The target was a bacterial DUF4258 domain-containing protein, possibly just one domain of it. Its binding site spanned a helix, several strands and the neighboring loops, and the binder was an antibody Fv with a heavy and a light chain. All complexes described here were modeled, and the binding outcomes are predictions drawn from them, not measurements.

Target sequence: MHQRKISADEIKEVLTEGEIIEEYPGDRPFQTRLLLGYTKKGRSLHTVVAVGPEAPMLWVITVYEPDPKEWEEGLKKRRKEQ

Starting design: VH: EVQLVESGAEVKKPGSSVKVSCMASGGTFLNAYFSWVRQAPGQGLEWMGGIYPRYRIKNYAQKFQGRVTITADASTSTVYMELSSLRSEDTAVYYCARAELYFNSYFVSQAMDVWGQGTTVTVSS VL: QSALTQPASLSGSPGQSITISCSGSSSDDDDETFYSWYQQHPGKAPKLIIYDNSKRPSGVSDRLSGSKSGTTASLTISGLQAEDEADYYCSSYDVSEGHVFGGGTKLTVL

Here is the predicted structure of the unmutated complex.
């Protein structure tokens, strides 16, 4: 799977329109969430964000295009590993 | 306090695969990011990829996409790197490293603050 | 994509200050880039000496300092000593591309 560069604008589009698909409230120093979103051109992205105790504190940890070998159709659920 | 101990040296034939392990101790395994970095004799450092064990999210450098697989086993606090279809130019020292995350900007920065001792992999016929 | 350019070698005399440059590609996105520096002595694993452009991990001498201007990171070593003779790598992290290392700079202390 070759991942092409993801621009800051694409990341912001995911953050604006994205859906929380996993939550990790026990992560430190801040809780984290996995988001699924689509860029304006339809590119599917996953974004892990840390969420601060006070709004609007948010940090982008990592962004990637989900691999269909690892994620089910719809890209919200992980495939079972053999 | 955090320590990374890698598996022993390997000698491999072209076309085969190698799997190197990296056992972490003294820190939180799930809240960390672990990278694999290699260094061929007389050459510089080359990032291969990494894994967030909690999220089971992997990143691979484009050069290694399709040949490298990085996995983690939380029950043993161990990260693995498997490189397939080995060639002589894959002869290198393979380091695992733990990255620290720094929340000082909208986009997180990180740096590799703990390194394993390195695993020498030699690929020869 | 992003390449980090370092001089292949530099030298200095004991007591001098030297600066190692690390240039990234020009881009409007580069004001969000944070650089780190690693020191590697022969036969040893790399050691993190600078993170977040200018911060030092615990135990790293204050003779080593880092800075950034635009897309260029700099590592300065003041009061040069024999033990500073090593290879030095700059590195950056991108949330989508991961890590990249510069080609390394061999520092010789004469």
């Amino acid at each position: 799977m070759h991942q092409r560069k993801i621009s800051a604008d694409e990341i912001k589009e995911v953050l604006t329109e994205g859906e929380i698909i996993e939550e990790y409230p026990g992560d430190r120093p801040f809780q984290t969430r996995l988001l699924l979103g689509y860029t304006k051109k339809g590119r599917s992205l996953h974004t892990v964000v840390a969420v601060g105790p006070e709004a609007p504190m948010l940090w982008v940890i990592t962004v990637y295009e989900p691999d269909p070998k690892e994620w089910e159709e719809g890209l919200k659920k992980r495939r079972k590993e053999q | 306090e955090v320590q990374l101990v890698e598996s022993g040296a390997e000698v491999k034939k072209p076309g085969s695969s190698v799997k190197v392990s990296c056992m972490a101790s003294g820190g939180t395994f799930l809240n960390a990011y672990f990278s694999w970095v290699r260094q061929a004799p007389g050459q510089g450092l080359e990032w291969m990829g990494g894994i967030y064990p909690r999220y089971r999210i992997k990143n691979y450098a484009q050069k290694f996409q399709g040949r490298v697989t990085i996995t983690a086993d939380a029950s043993t606090s161990t990260v693995y790197m498997e490189l397939s279809s080995l060639r002589s130019e894959d002869t290198a020292v393979y380091y695992c490293a733990r990255a620290e995350l720094y929340f000082n900007s909208y986009f997180v920065s990180q740096a590799m603050d703990v390194w394993g001792q390195g695993t020498t992999v030699t690929v020869s016929s | 994509q992003s390449a980090l350019t370092q001089p292949a070698s530099l030298s200095g005399s004991p007591g001098q200050s030297i600066t190692i440059s690390c240039s990234g590609s020009s881009s409007d996105d580069d004001d969000e880039t944070f650089y780190s520096w690693y020191q590697q002595h022969p036969g040893k694993a790399p050691k993190l000496i600078i993170y977040d452009n200018s911060k030092r991990p615990s135990g790293v001498s204050d003779r080593l300092s880092g800075s950034k201007s635009g897309t260029t990171a700099s590592l300065t070593i003041s009061g040069l000593q024999a033990e500073d003779e090593a290879d030095y790598y700059c590195s950056s992290y991108d949330v989508s591309e991961g890590h990249v290392f510069g080609g390394g700079t061999k520092l010789t202390v004469l």

Residues are numbered sequentially along each chain, not by an antibody scheme. Each mutant was made from the best design so far and compared with it.

Heavy F103Y, in CDR-H3, increased predicted affinity. The phenylalanine had packed against target P29, F30, A50, W59 and I61. Tyrosine kept P29, F30 and W59, and its backbone formed a hydrogen bond to W59. Light D94 also gained a salt bridge with target K5. The new hydroxyl had no evident partner, so the benefit may have come from how the loop settled. The substitution was carried forward.

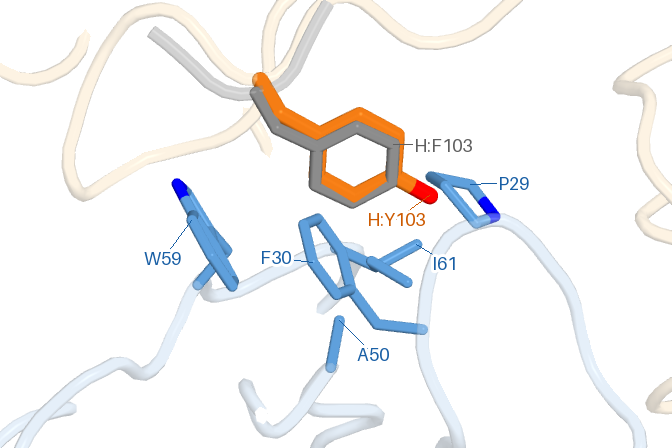
Heavy F103Y beside target P29, F30, A50, W59 and I61, with the old side chain gray, the new one orange and target residues blue. Dashes in these pictures mark polar contacts in a single prediction; a bond that most other predictions lack is treated as absent in the text.

Heavy Y106D with light E32I left computed binding about the same. In CDR-H3, aspartate kept the backbone hydrogen bond to target V60 but gave up the tyrosine's packing on L15, L58 and V60. In CDR-L1, isoleucine lay against target A8, as glutamate had. New polar contacts elsewhere, including a salt bridge from heavy R56 to target E81, may have offset the lost packing. Neither substitution was kept.

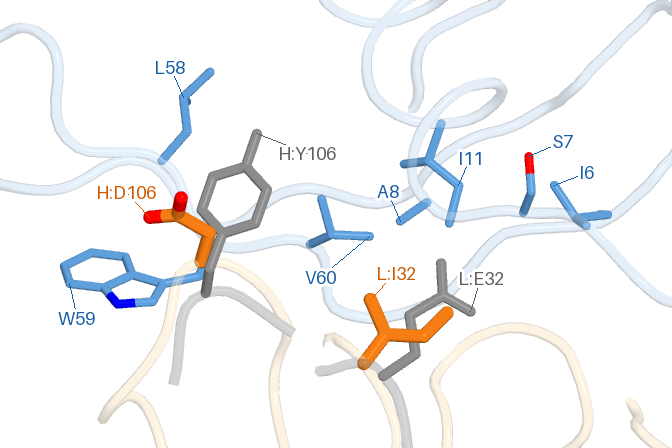
Heavy Y106D and light E32I near target A8, I11, L58 and V60.

The CDR-H2 combination of heavy Y55L, R56E and I57V was strongly disfavored by the calculation. Leucine still touched target Y24 and V48, but lacked the tyrosine's packing and hydrogen bonds with D27 and T32. Glutamate lost the arginine's contact with target R78, while valine stayed on Y64. Losing the tyrosine's interactions was a plausible cause, though the three changes were not separated.

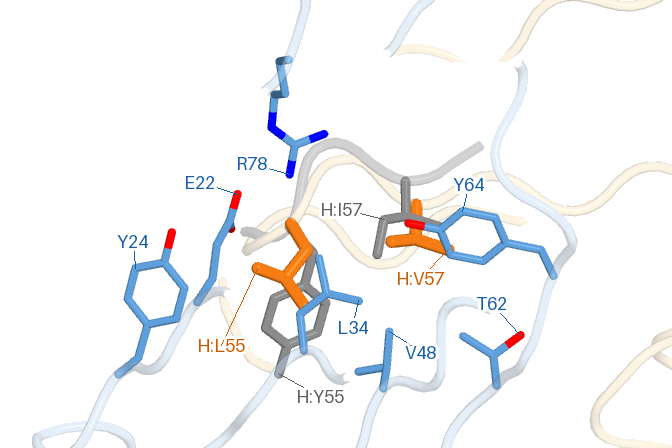
Heavy Y55L and I57V among target Y24, L34, V48, Y64 and R78.

With heavy I57W, heavy Y106F and light E32I together, computed binding went up. Tryptophan covered target T62 as well as Y64, which the isoleucine had already reached. Phenylalanine preserved the tyrosine's contacts with target L15, L58 and V60, and light I32 touched target S7 in addition to A8. Broader nonpolar coverage may explain the gain, but no single substitution could be credited. All three entered the best design so far.

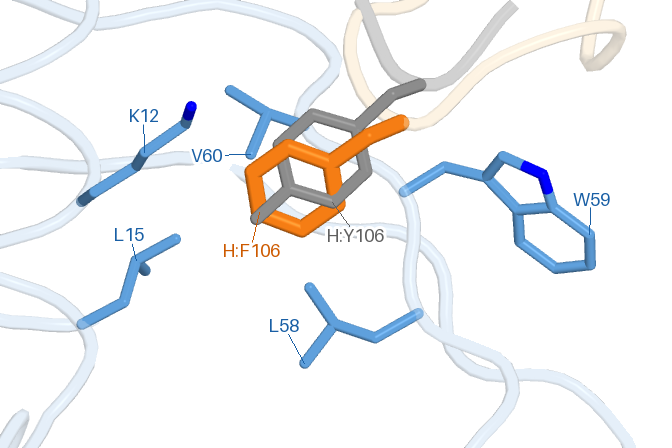
Heavy Y106F beside target K12, L15, L58, W59 and V60.

Heavy Y103S decreased predicted affinity sharply. Serine retained the backbone hydrogen bond to target W59 but none of the ring's packing on P29, F30, A50 and W59. Heavy F107 also came away from target A8 and K12. As a lone substitution, this suggested that the position needed a large side chain to fill the space between the target's loop and strands.

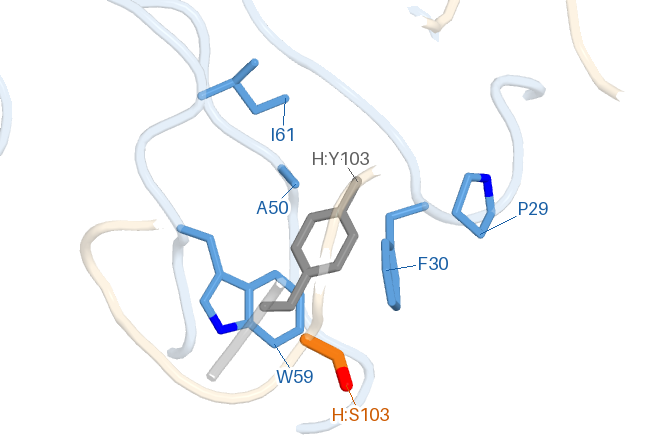
Heavy Y103S beside target P29, F30, A50, W59 and I61.

Heavy M112L, in CDR-H3, made no appreciable difference to predicted affinity. Neither residue had a lasting contact with the target, so this conservative exchange probably mattered little to the interface. Methionine stayed.

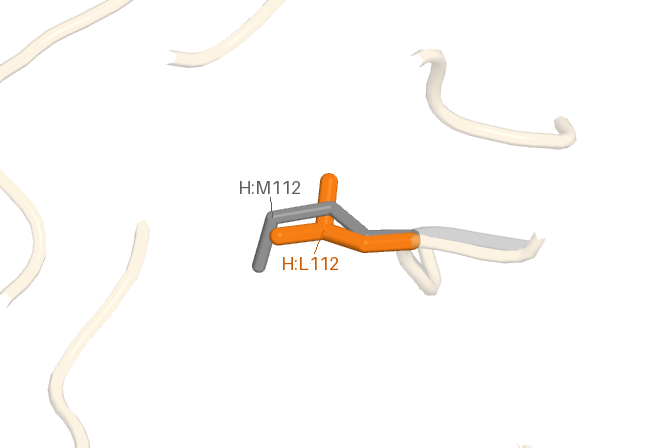
Heavy M112L, with no target residue close enough to be drawn.

Pairing heavy R56E with light E97N was expected to hurt binding. Glutamate replaced a close approach of like charges with a salt bridge to target R78, ordinarily an attractive trade. In CDR-L3, however, asparagine only grazed target K5, where glutamate had packed, and light D94 lost its salt bridge to that lysine. The losses around K5 may have outweighed the new charge pair, and the mutant was dropped.

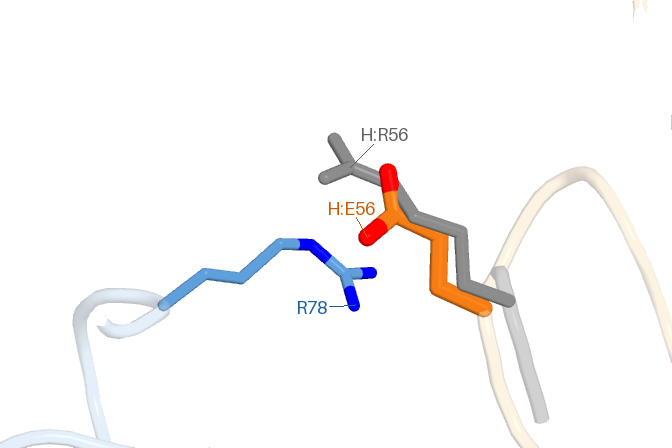
Heavy R56E next to target R78.

Computed binding went down steeply with heavy W57I and V108N. Isoleucine kept target Y64 but no longer reached T62. In CDR-H3, asparagine preserved the backbone hydrogen bond with target V60 while losing the valine's packing on W59, V60 and I61. A polar amide is a poor match for such a hydrophobic strand surface, although either substitution could have contributed.

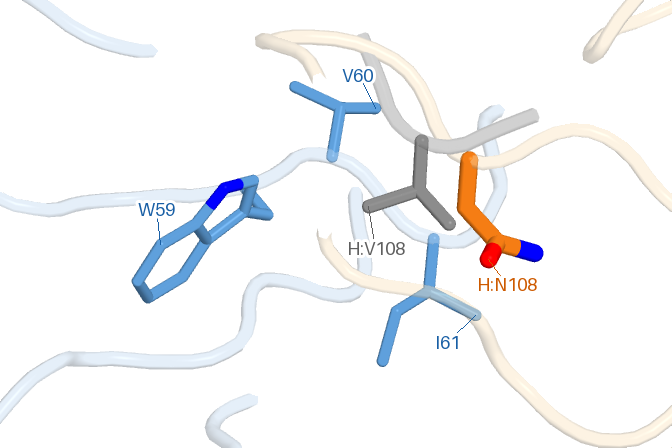
Heavy V108N against target W59, V60 and I61.

Heavy F107Y with light I32A was expected to reduce affinity. The CDR-H3 phenylalanine had packed on target A8, I11 and K12 in the helix and V60 in the strand; tyrosine held only I11 and V60. Alanine lost the isoleucine's contacts with target S7 and A8. Both changes thinned the coverage of the helix, which likely accounted for the decline.

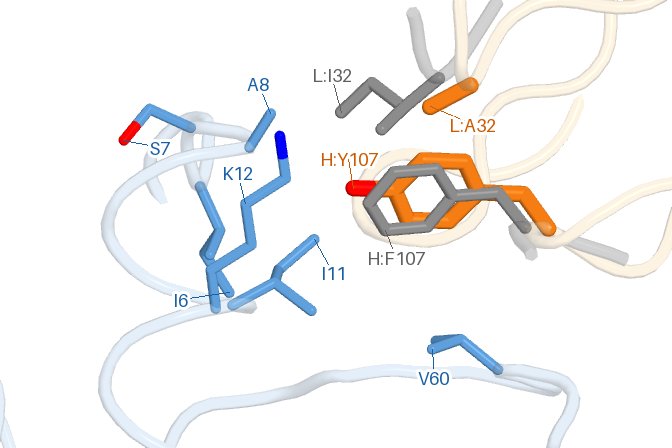
Heavy F107Y and light I32A near target S7, A8, I11, K12 and V60.

The calculation favored heavy L101F combined with light Y93S. The CDR-H3 phenylalanine packed on target I61, as leucine had, but with a larger surface. In CDR-L3, serine gave up the tyrosine's hydrogen bond to the I61 backbone, while nearby light V95 gained packing on target V60 and I61. Enlarging one side chain and shrinking the other may have improved the fit around the strand. The pair was carried forward.

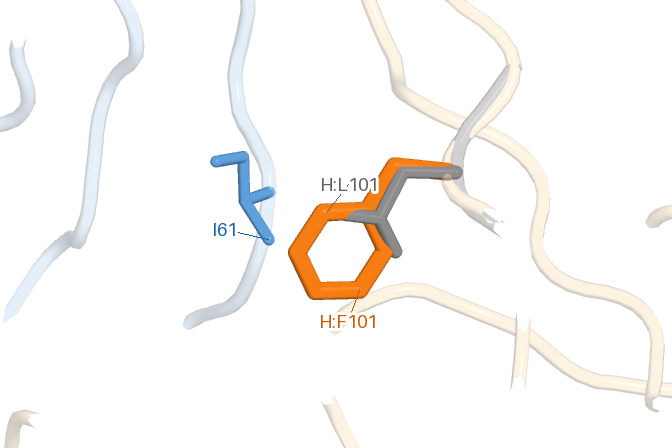
Heavy L101F beside target I61.

Reverting with heavy F106Y left predicted affinity essentially unchanged. Both rings packed on target L15, L58 and V60 and kept the backbone hydrogen bond with V60. The hydroxyl seemed unimportant, hinting that Y106F had contributed little to the earlier gain. Phenylalanine was retained.

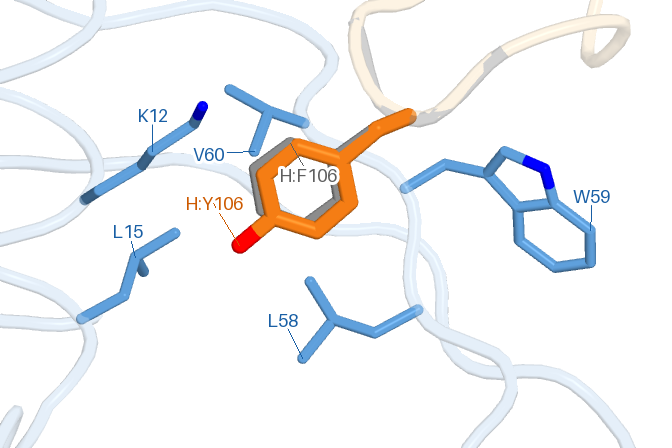
Heavy F106Y beside target K12, L15, L58, W59 and V60.

Predicted affinity decreased with heavy N31R, in CDR-H1. Like asparagine, arginine packed on target D27 and hydrogen-bonded to the R28 backbone, and it added packing on R28. Those contacts did not explain the drop. Possible costs were a positive charge beside target R28 and the loss of packing between heavy Y52 and target I61.

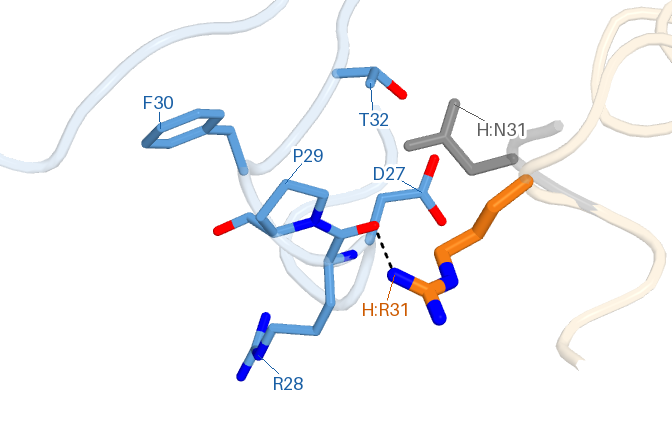
Heavy N31R beside target D27, R28, P29, F30 and T32.

Heavy V108N together with light I32Y was disfavored by the calculation. Asparagine kept the backbone hydrogen bond with target V60 and touched I61, but lost packing on W59 and V60. Tyrosine extended the isoleucine's coverage of target A8 and I11 to K5, I6 and S7, and hydrogen-bonded to the I6 backbone. That wider footprint did not rescue the mutant, consistent with heavy 108 needing a nonpolar side chain.

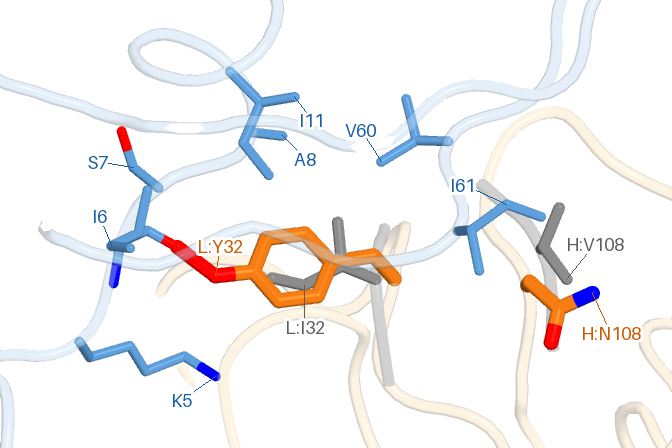
Light I32Y and heavy V108N near target K5, I6, S7, A8, I11, V60 and I61.

For heavy R54P and R56Q, both in CDR-H2, computed binding fell a long way. Proline lost the arginine's salt bridge with target D27 and its packing on Y24, leaving a backbone hydrogen bond to Y24. Glutamine removed the like charge near target R78 but scarcely reached that residue. The missing salt bridge was a likely cause, and proline may also have constrained the loop.

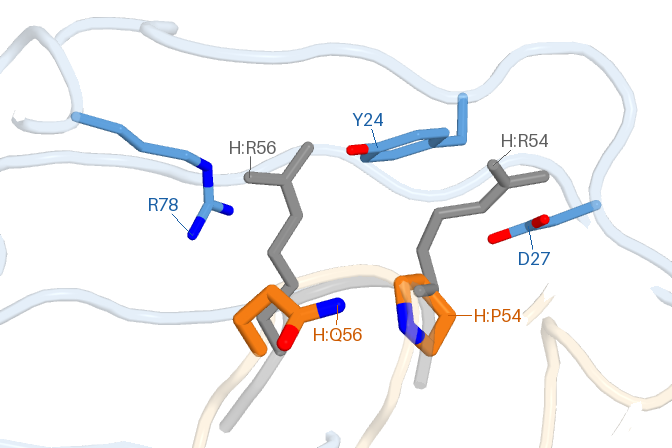
Heavy R54P and R56Q near target Y24, D27 and R78.

Heavy F101L with F106S was expected to reduce affinity. Leucine still packed on target I61. Serine kept the backbone hydrogen bond with target V60 but lost the ring's packing on L15, L58 and V60. Less buried nonpolar surface could explain this, but an earlier mutant had tolerated aspartate at heavy 106, so the serine could not be blamed alone.

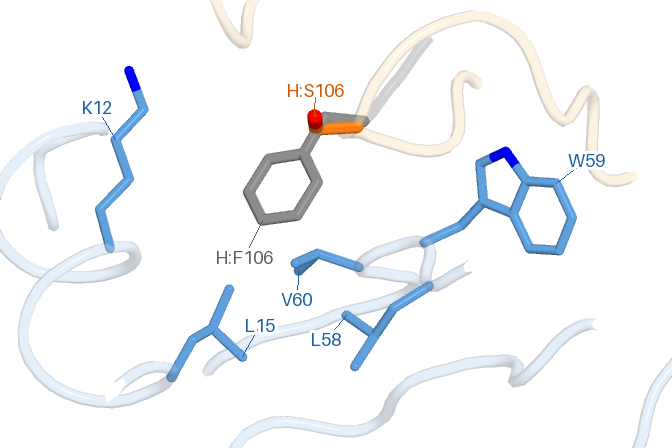
Heavy F106S beside target K12, L15, L58, W59 and V60.

The combination of heavy W57Y, heavy N59Q and light D28T was expected neither to help nor to hurt. Tyrosine covered target T62 and Y64 as tryptophan had, suggesting that either ring would serve. Heavy 59 had no persistent target contact before or after, and light 28, in CDR-L1, lost only a marginal touch on target K5. None of the three was adopted.

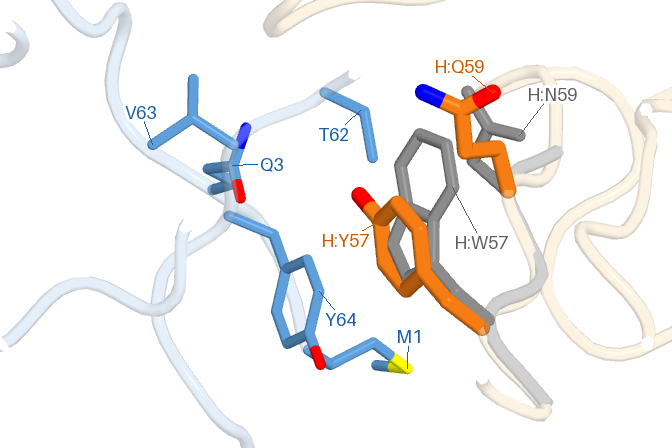
Heavy W57Y and N59Q near target Q3, T62, V63 and Y64.

Light I32T held computed binding about level. Threonine stayed on target A8 and exchanged the isoleucine's packing on I11 for a hydrogen bond to K5. The position apparently accepted either a polar or a nonpolar branched side chain, and isoleucine remained.

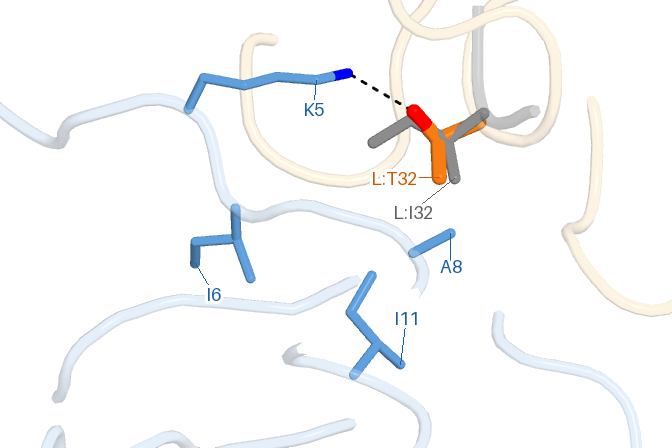
Light I32T beside target K5, I6, A8 and I11.

The best design overall was the one that added heavy L101F and light Y93S, and it also carried heavy I57W, F103Y and Y106F and light E32I. Its predicted affinity was far higher than that of the starting design, and its interface was modeled with confidence.

Final design: VH: EVQLVESGAEVKKPGSSVKVSCMASGGTFLNAYFSWVRQAPGQGLEWMGGIYPRYRWKNYAQKFQGRVTITADASTSTVYMELSSLRSEDTAVYYCARAEFYYNSFFVSQAMDVWGQGTTVTVSS VL: QSALTQPASLSGSPGQSITISCSGSSSDDDDITFYSWYQQHPGKAPKLIIYDNSKRPSGVSDRLSGSKSGTTASLTISGLQAEDEADYYCSSSDVSEGHVFGGGTKLTVL

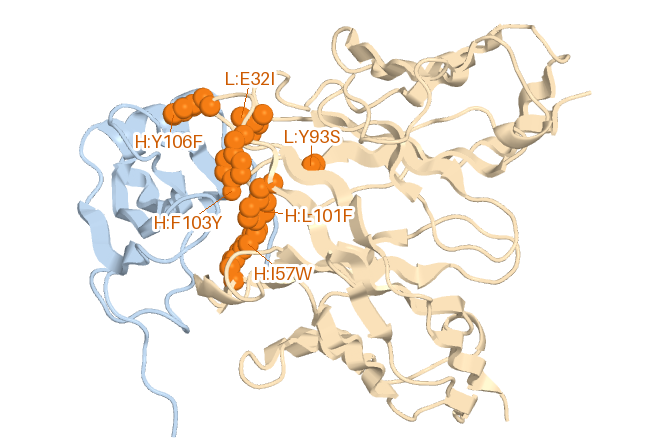
The whole final complex, with the target pale blue, the binder pale orange and side chains that differ from the start as orange spheres.

The predictions favored a binder that paired with the target strand, through backbone hydrogen bonds from heavy 106 and 108 to V60 and from light 95 to V63, and covered the surrounding surface with nonpolar side chains. The clearest preference was for a ring at heavy 103, with tyrosine ahead of phenylalanine and serine far behind. Evidence from combined substitutions pointed to valine at heavy 108, phenylalanine at heavy 107 against the helix, and tryptophan or tyrosine at heavy 57 over target T62 and Y64. Phenylalanine at heavy 101 was favored alongside serine at light 93, and either phenylalanine or tyrosine suited heavy 106. On the polar side of the site, the calculations supported keeping heavy R54 for its salt bridge with target D27, heavy Y55 for packing and hydrogen bonding at T32, and asparagine over arginine at heavy 31.

Changes to avoid, according to the predictions, were small or polar replacements at heavy 103 and 108, and combinations that stripped contacts from heavy 54, 55 or 107. Relieving the like charge between heavy R56 and target R78 never improved computed binding, though it was only tried alongside other substitutions.